Designing a minibinder against a bacterial PIN domain protein

The surface this binder covers on its target, a bacterial PIN domain-containing protein, is built mostly from helices. It mixes hydrophobic and aromatic patches with acidic and basic side chains, and takes in a loop bearing a proline and a methionine.

Target sequence: MMNNIAAIDSFQPQEKDKFFFDTNIWMYLYCPMGGHNRSIIKKYDAFLKKVIQARSSIYISSLVLSEFFNAYTRLEFNILKGKEPTKYHDFKKDFRGTSDYKKLVLDIKTTVESYILKLAKRLDDNFSSIDLDDLFEDIEKSDFNDNYCLILVAGENIKVVTNDYDFVSTKKIKVPILTANDKLLKGT

Starting binder, 65 residues in two helices: MKFDESLWLYLEIKMIRLGRLINRLDKDIESNNIDPEELIEYILQIADIMEEIKEVIKEIKEEEQ

Computed backbone of the complex, before any changes:
């Protein structure tokens, strides 16, 4: 059975509903980088409002938090590199040791501790019981972290919220997917 | 009658995004790292989120009645 994919615009959250937001959703909500996809960001923002008002549960994993830290710091570095490429060439040499990096990481820490974790419950990792064949299924064509997240939520009656087209590539694990991505919605 | 905590949580998200946008604009201005198109984009984003904040505050006020 294929993953059930539905549009977030037409979904009405209920108190009993459980959601798992992937990393990019948290980036849209807390990282105001670029205006290129503001209409997409507004769709996920509106969905979050519905979720909060319905008092639904949102879940987050350690892998998503790790990705959030990495994605946020890399995005800030790439912005600096784009503006001052002779000063910012290498992430570790030119950015990671600076006071600007330290301030950024403390801001991200505050975002996670004071805001994200007010909205989301931590989902325990059961790595020792994960079937490695499922984790590495088609790994040359799939994303390791996406596969891991699907395994974590499988069988928990949790709906995955994502804008990532590659989520449809998973073959064994069946979870409900909510998205604003038109390619994902039409990917028959 | 108590405030709806969910709308206050949602307002916090908007306030964080606004604060970060303003801080980044301020840094770019101070370092002379902004062109007019980037400035316009910052202003449009700030205006957009301020309108969203106004709408959330309006909803909070309506629920208090």
């Amino acid at each position: 059975m294929m993953n059930n994919i539905a549009a977030i615009d037409s979904f009405q959250p209920q108190e009993k509903d459980k959601f798992f937001f992937d990393t990019n959703i948290w980036m849209y909500l807390y990282c105001p980088m670029g205006g290129h996809n503001r209409s997409i960001i507004k769709k996920y923002d509106a969905f979050l409002k519905k979720v909060i008002q319905a008092r639904s549960s949102i879940y987050i994993s350690s892998l998503v938090l790790s990705e959030f830290f990495n994605a946020y710091t890399r995005l800030e570095f790439n912005i600096l590199k784009g503006k001052e490429p002779t000063k910012y060439h290498d992430f570790k040499k030119d950015f990671r040791g600076t006071s600007d990096y330290k301030k950024l990481v403390l801001d991200i820490k505050t975002t996670v501790e004071s805001y994200i974790l007010k909205l989301a419950k931590r989902l325990d990792d059961n790595f020792s019981s994960i079937d490695l064949d499922d984790l590495f299924e088609d790994i040359e064509k799939s994303d390791f972290n996406d596969n891991y997240c699907l395994i974590l939520v499988a069988g928990e009656n949790i709906k995955v919220v994502t804008n990532d087209y590659d989520f449809v590539s998973t073959k064994k694990i069946k979870v409900p997917i909510l998205t604003a991505n038109d390619k994902l919605l039409k990917g028959t | 009658m108590k405030f709806d905590e969910s709308l206050w949580l949602y307002l916090e998200i908007k306030m964080i995004r606004l604060g970060r946008l303003i801080n980044r604009l301020d840094k770019d201005i101070e370092s002379n790292n902004i062109d007019p198109e980037e400035l316009i984009e910052y202003i449009l984003q700030i205006a957009d989120i301020m309108e969203e904040i106004k709408e959330v505050i309006k909803e909070i006020k309506e629920e208090e009645q």

All structures and outcomes here are computed, and none has been confirmed by experiment. Mutations are always in the binder. Each design is built on and compared with the best so far, called the reference.

Design 1. Y10R replaces a tyrosine that hydrogen-bonds to target D45 and lies against K49 and I52, while E52L removes a negative charge near D45. Predicted engagement of the target wanes. The complex cannot be modelled reliably, so contacts offer no explanation.

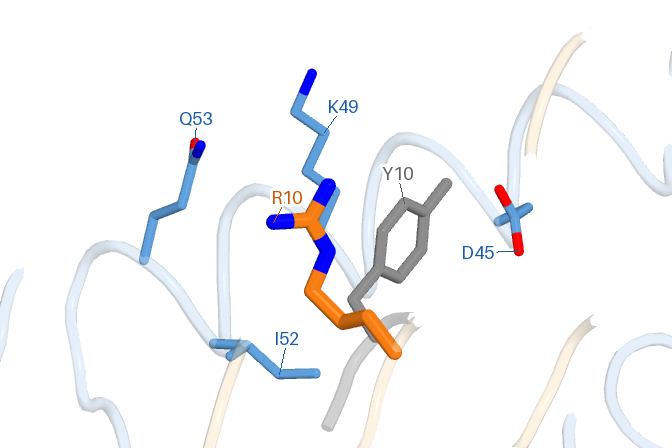
Y10R beside target D45, K49, I52 and Q53, with the old side chain gray, the new one orange and target residues blue. The close-ups each come from a single predicted structure, whose polar contacts are dashed; the discussion ignores those that don't recur across predictions.

Design 2. K14Y changes a lysine salt-bridged to target D45, and I16M an isoleucine resting on target Y30 and Y115. Applied to the reference, the pair is predicted to disfavor binding. Y14 hydrogen-bonds to D45 and M16 keeps both tyrosines, while binder Y10 shifts its hydrogen bond to the D45 backbone. These small rearrangements do not single out a cause.

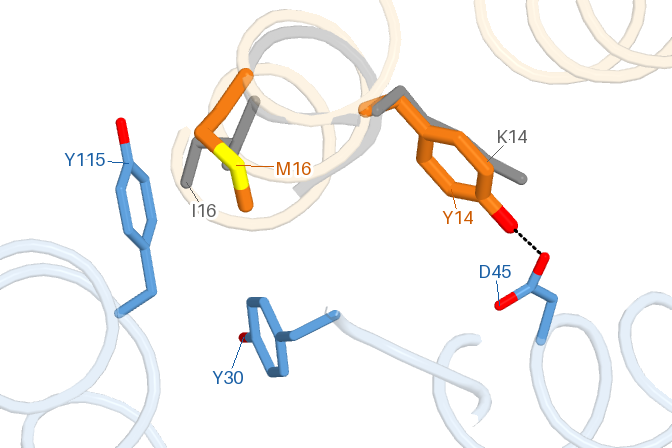
I16M and K14Y with target Y30, D45 and Y115.

Design 3. R24E, D28Y, N33D and E59R come together. Binder R24 touches target M33, D28 grazes target K83, N33 hydrogen-bonds to K83 through its backbone, and E59 pairs with target K49. Relative to the reference, the modelled interaction is much weaker. No dependable pose emerges, though reversing charges near target E76 and K49 could plausibly create repulsion.

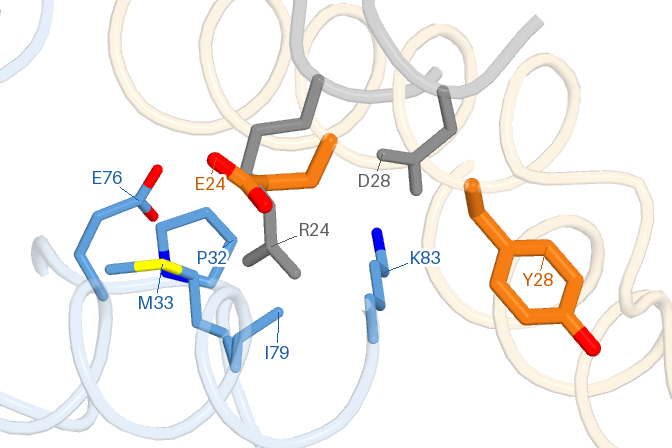
R24E and D28Y with target P32, M33, E76, I79 and K83.

Design 4. Y10R replaces the tyrosine against target D45, K49 and I52, and E59S removes the salt bridge partner of K49. The predicted binding verdict is sharply worse. The binder's placement is again uncertain. Two losses now share Y10R, which casts suspicion on it without isolating it.

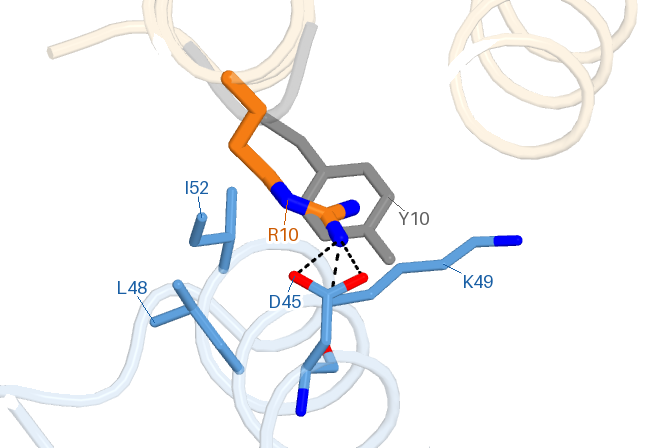
Y10R with target D45, L48, K49 and I52.

Design 5. F3V shrinks a residue with no consistent target contact, and S6G strips away a side chain touching target I52. Introduced into the reference, they produce a predicted gain in binding, and this design becomes the reference. V3 meets target Q53 and R55, while G6 only brushes I52. Further along, binder Y10 reaches target L48, I13 reaches L29 and R17 reaches Y30, though a few other contacts lapse. Less bulk at this end may let the first helix settle better.

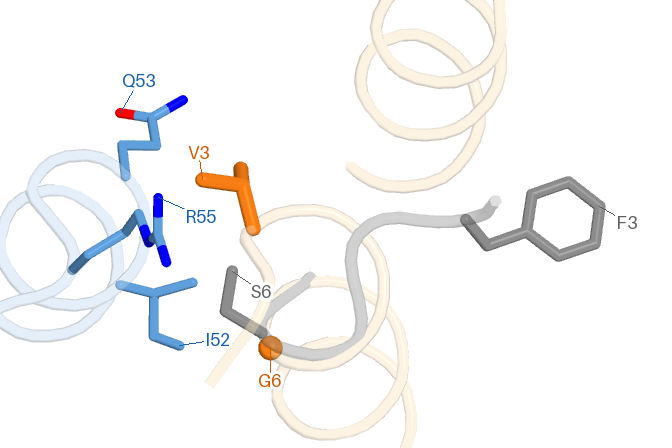
F3V and S6G with target I52, Q53 and R55, the old binder laid onto the new pose.

Design 6. Y10F removes the hydroxyl from a residue hydrogen-bonded to target D45, and D48R reverses a charge paired with target R38 and K42. Computed binding is essentially unaltered, and the reference stays. F10 still covers target D45, L48, K49 and I52, while R48 brings like charge close to R38. Unless the effects cancel, neither the hydroxyl nor those salt bridges seem essential.

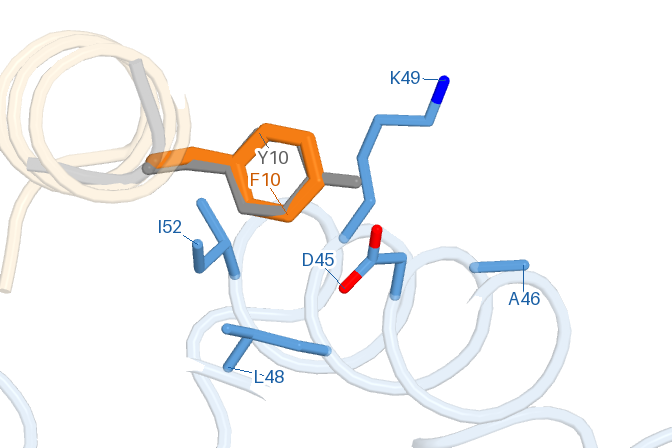
Y10F with target D45, L48, K49 and I52.

Design 7. L9I alters a leucine against target K118 and L119, and Y10R the tyrosine spanning target D45 to I52. Predicted engagement falls steeply. I9 keeps its neighbors and adds target Y115, and R10 forms a salt bridge with D45. However, binder I13 and R17 lose target L29, and I16 loses Y30. A charged side chain beside target L48 and I52 may unsettle the helix, at a cost the salt bridge cannot repay.

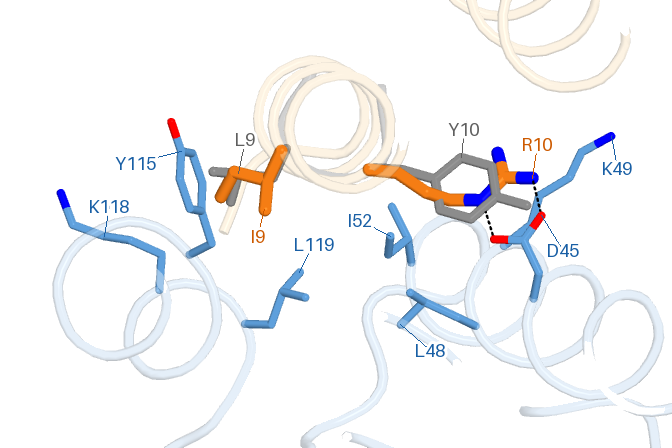
Y10R and L9I with target D45, L48, I52, Y115, K118 and L119.

Design 8. V3F restores phenylalanine where valine touches target Q53 and R55, and L21Y enlarges a leucine on target P32. Together they are predicted to disfavor binding. Y21 hydrogen-bonds to the P32 backbone and reaches target M33, but F3 makes no lasting contact. The contacts with target L48, L29 and Y30 gained in design 5 disappear, suggesting that the smaller residue at position 3 helped seat the helix.

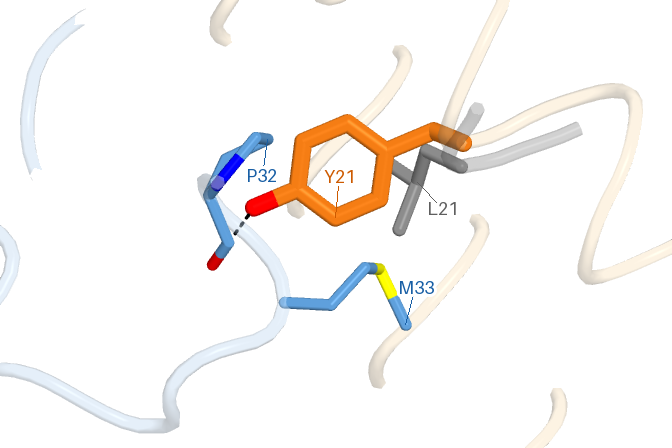
L21Y with target P32 and M33.

Design 9. R20L replaces an arginine that hydrogen-bonds to target Y72, T111 and the Y30 backbone, pairs with D107 and lies on P32. E38P replaces a glutamate paired with target K83. The modelled interaction becomes much weaker. L20 retains only P32, and binder P38 has no stable partner. Leucine cannot supply the arginine's polar network, a likely cost, although proline may also disturb the second helix.

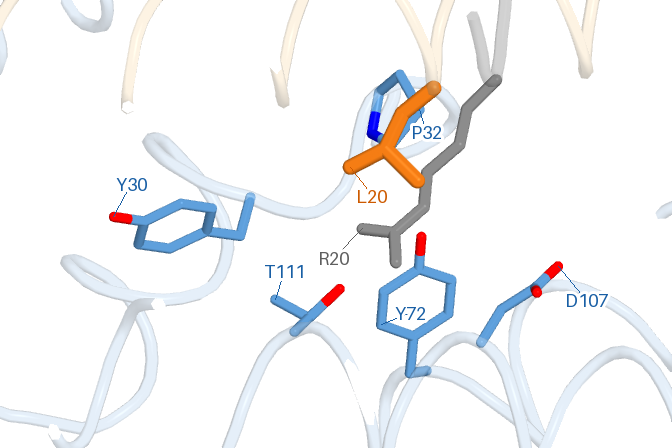
R20L with target Y30, P32, Y72, D107 and T111.

Design 10. M1Y changes a residue that skims target R55, K118 and L119. R24M changes one that, in the current reference, pairs with target E76 and hydrogen-bonds to the P32 backbone. The verdict is worse predicted binding. Y1 remains peripheral, and M24 touches only target M33. Giving up the polar partners for so little packing is a plausible cause.

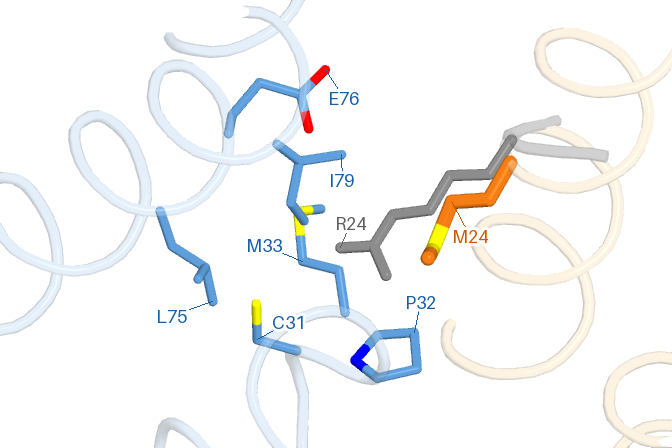
R24M with target P32, M33, E76 and I79.

Design 11. L9S, R24K, D48E and E59K alter residues that contact, respectively, target K118 and L119, P32 and E76, R38 and K42, and K49 and Q53. They produce a large predicted loss in binding. S9 hydrogen-bonds to target Y30 and the Y115 backbone, but K24 has no steady partner, E48 pairs only with K42, and K59 sits against the like-charged K49. Binder I16 and R17 also leave Y30. The cost may be spread over several sites.

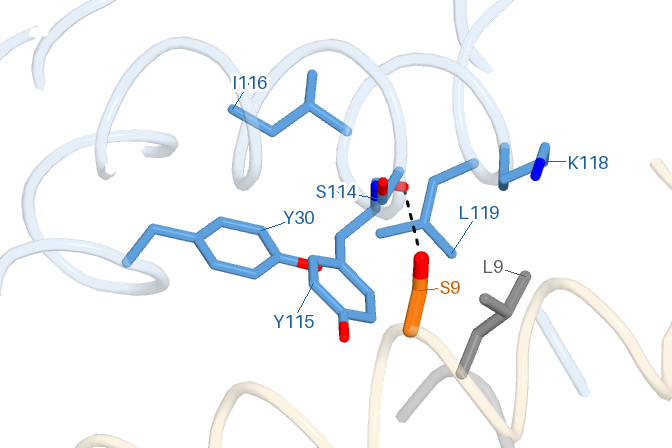
L9S with target Y30, Y115, K118 and L119.

Design 12. Y10D replaces the tyrosine over target D45, L48, K49 and I52, and E12K a glutamate against target Y115. Computed binding is far weaker. With no trustworthy pose, the reason is conjecture: aspartate would cover little hydrophobic surface and bring negative charge near D45.

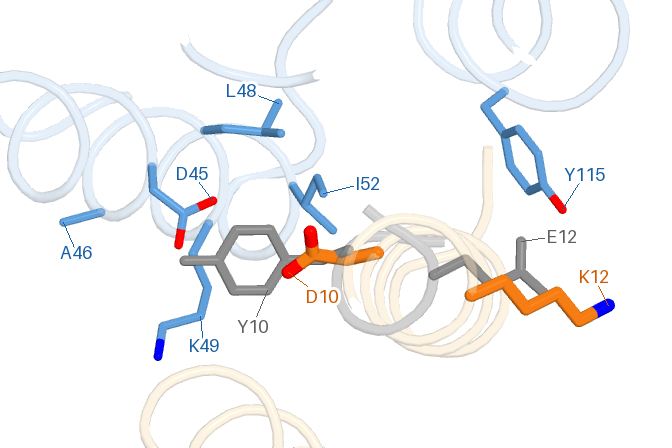
Y10D and E12K with target D45, L48, K49, I52 and Y115.

Design 13. Y10L and K14F replace residues that bond to target D45, through hydrogen bonds and a salt bridge respectively. Predicted engagement intensifies, making this the new reference. L10 keeps target L48, K49 and I52, and F14 lies against D45. On the second helix, binder E41, Q45 and D48 add contacts with target G35, R38 and K42. Nonpolar cover seems to suit this patch, perhaps because binder R17 still answers the charge of D45.

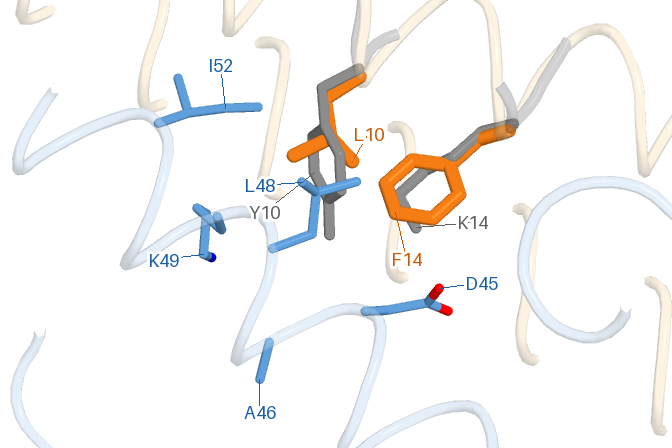
Y10L and K14F with target D45, L48, K49 and I52.

Design 14. R17K changes an arginine that pairs with target D45, touches L29, Y30 and P32, and hydrogen-bonds to the L29 backbone. R20Q changes the arginine bonded to target Y30, Y72 and T111. The pair is predicted to disfavor binding strongly. K17 keeps only D45 and side-chain contact with L29, and Q20 only P32 and Y72. Neither has arginine's broad, flat guanidinium group, which probably matters for holding several partners at once.

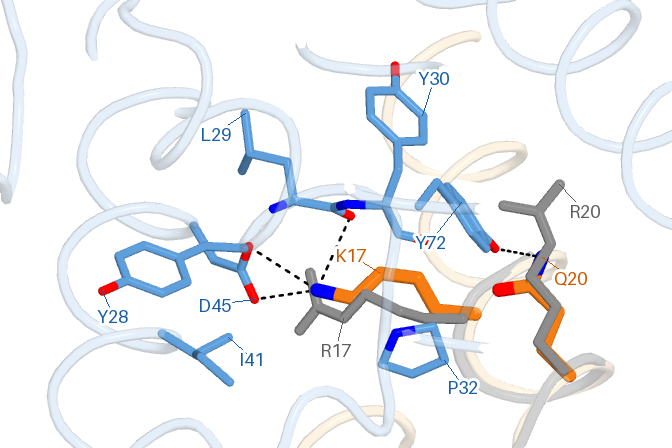
R17K and R20Q with target L29, Y30, P32, D45 and Y72.

Design 15. G6L, F14Y, R20I and E38N act on the glycine near target I52, the ring against target D45, the arginine bonded to target Y30, Y72 and T111, and the partner of target K83. The predicted interaction is much weaker than the reference's. No reliable complex is available to explain it, but the result matches the other designs that replace R20.

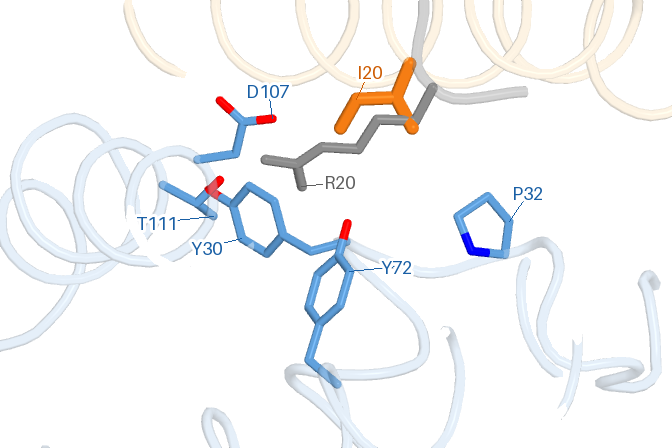
R20I with target Y30, P32, Y72, D107 and T111.

Design 16. R24W replaces an arginine contacting target P32, E76 and I79, and Q45R a glutamine against target R38. N32G and I40K change residues with no regular target contact. The predicted binding verdict is an improvement, and this becomes the reference. W24 spreads across target M33, E76, I79 and L80 and hydrogen-bonds to E76, while R45 stays on R38 and bonds to the target H36 backbone. Tryptophan offers both a broad nonpolar face and a hydrogen bond donor, which may suit this mixed patch, but the credit belongs to the set.

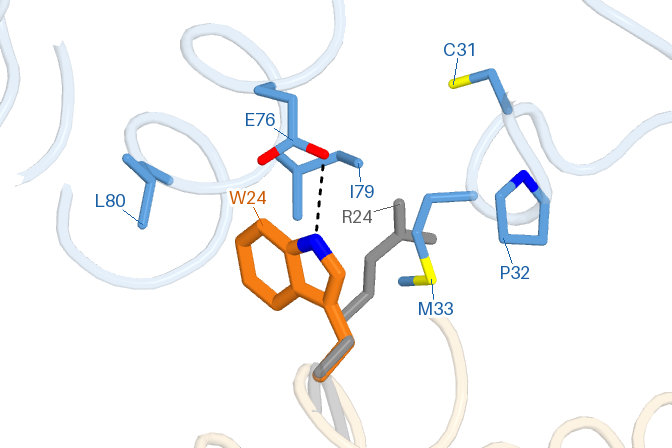
R24W with target P32, M33, E76, I79 and L80.

Design 17. G6K, L21S, N33R and E55P alter a glycine close to target I52, a leucine on target P32, an asparagine whose backbone bonds to target K83, and a glutamate at the edge of target K49. They produce a large loss in predicted binding. K6 meets I52 and R33 meets K83, but S21 nearly loses P32, and binder M1, V3 and L7 each give up a contact. Crowding at position 6, thinner packing at 21 and a helix-breaking proline could all contribute.

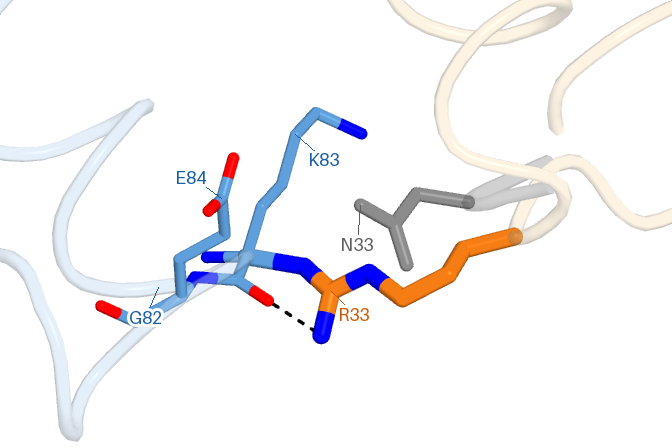
N33R with target G82, K83 and E84.

The best overall is design 16, predicted to bind far better than the start, with a confidently modelled interface. It carries F3V, S6G, Y10L, K14F, R24W, N32G, I40K and Q45R.

Final binder: MKVDEGLWLLLEIFMIRLGRLINWLDKDIESGNIDPEELKEYILRIADIMEEIKEVIKEIKEEEQ

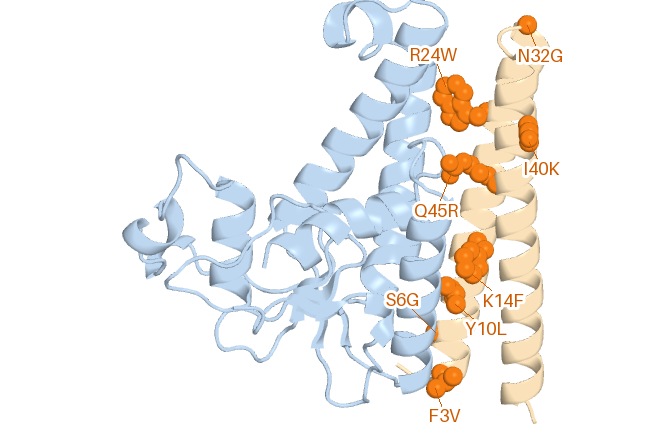
The final complex, target pale blue and binder pale orange, with side chains that differ from the start as orange spheres.

What does this target want? Since mutations always came in groups, each preference is an inference. The predictions favor an interface carried by the first helix, with small residues at binder positions 3 and 6 near target I52 and Q53. They favor an uncharged, hydrophobic side chain at 10 over target L48 and I52, with leucine there and phenylalanine at 14 the best pairing tried. Binder L9, I13, I16 and L21 supply further nonpolar contact across target L119, L29, Y30, Y115 and P32.

In the middle, the predictions favor arginine at 17 for target D45 and at 20 for target Y72, T111 and the Y30 backbone. At 24 they favor tryptophan, which covers target M33, I79 and L80 while bonding to E76. The best design also keeps acidic residues facing target K83, R38 and K42, although reversing the charge at binder 48 was tolerated alongside Y10F.

The changes to avoid are those that recur in designs with weaker predicted binding: a charge at 10, bulk at 6, replacing R20, putting a positive charge at 59 opposite target K49, and proline in the second helix.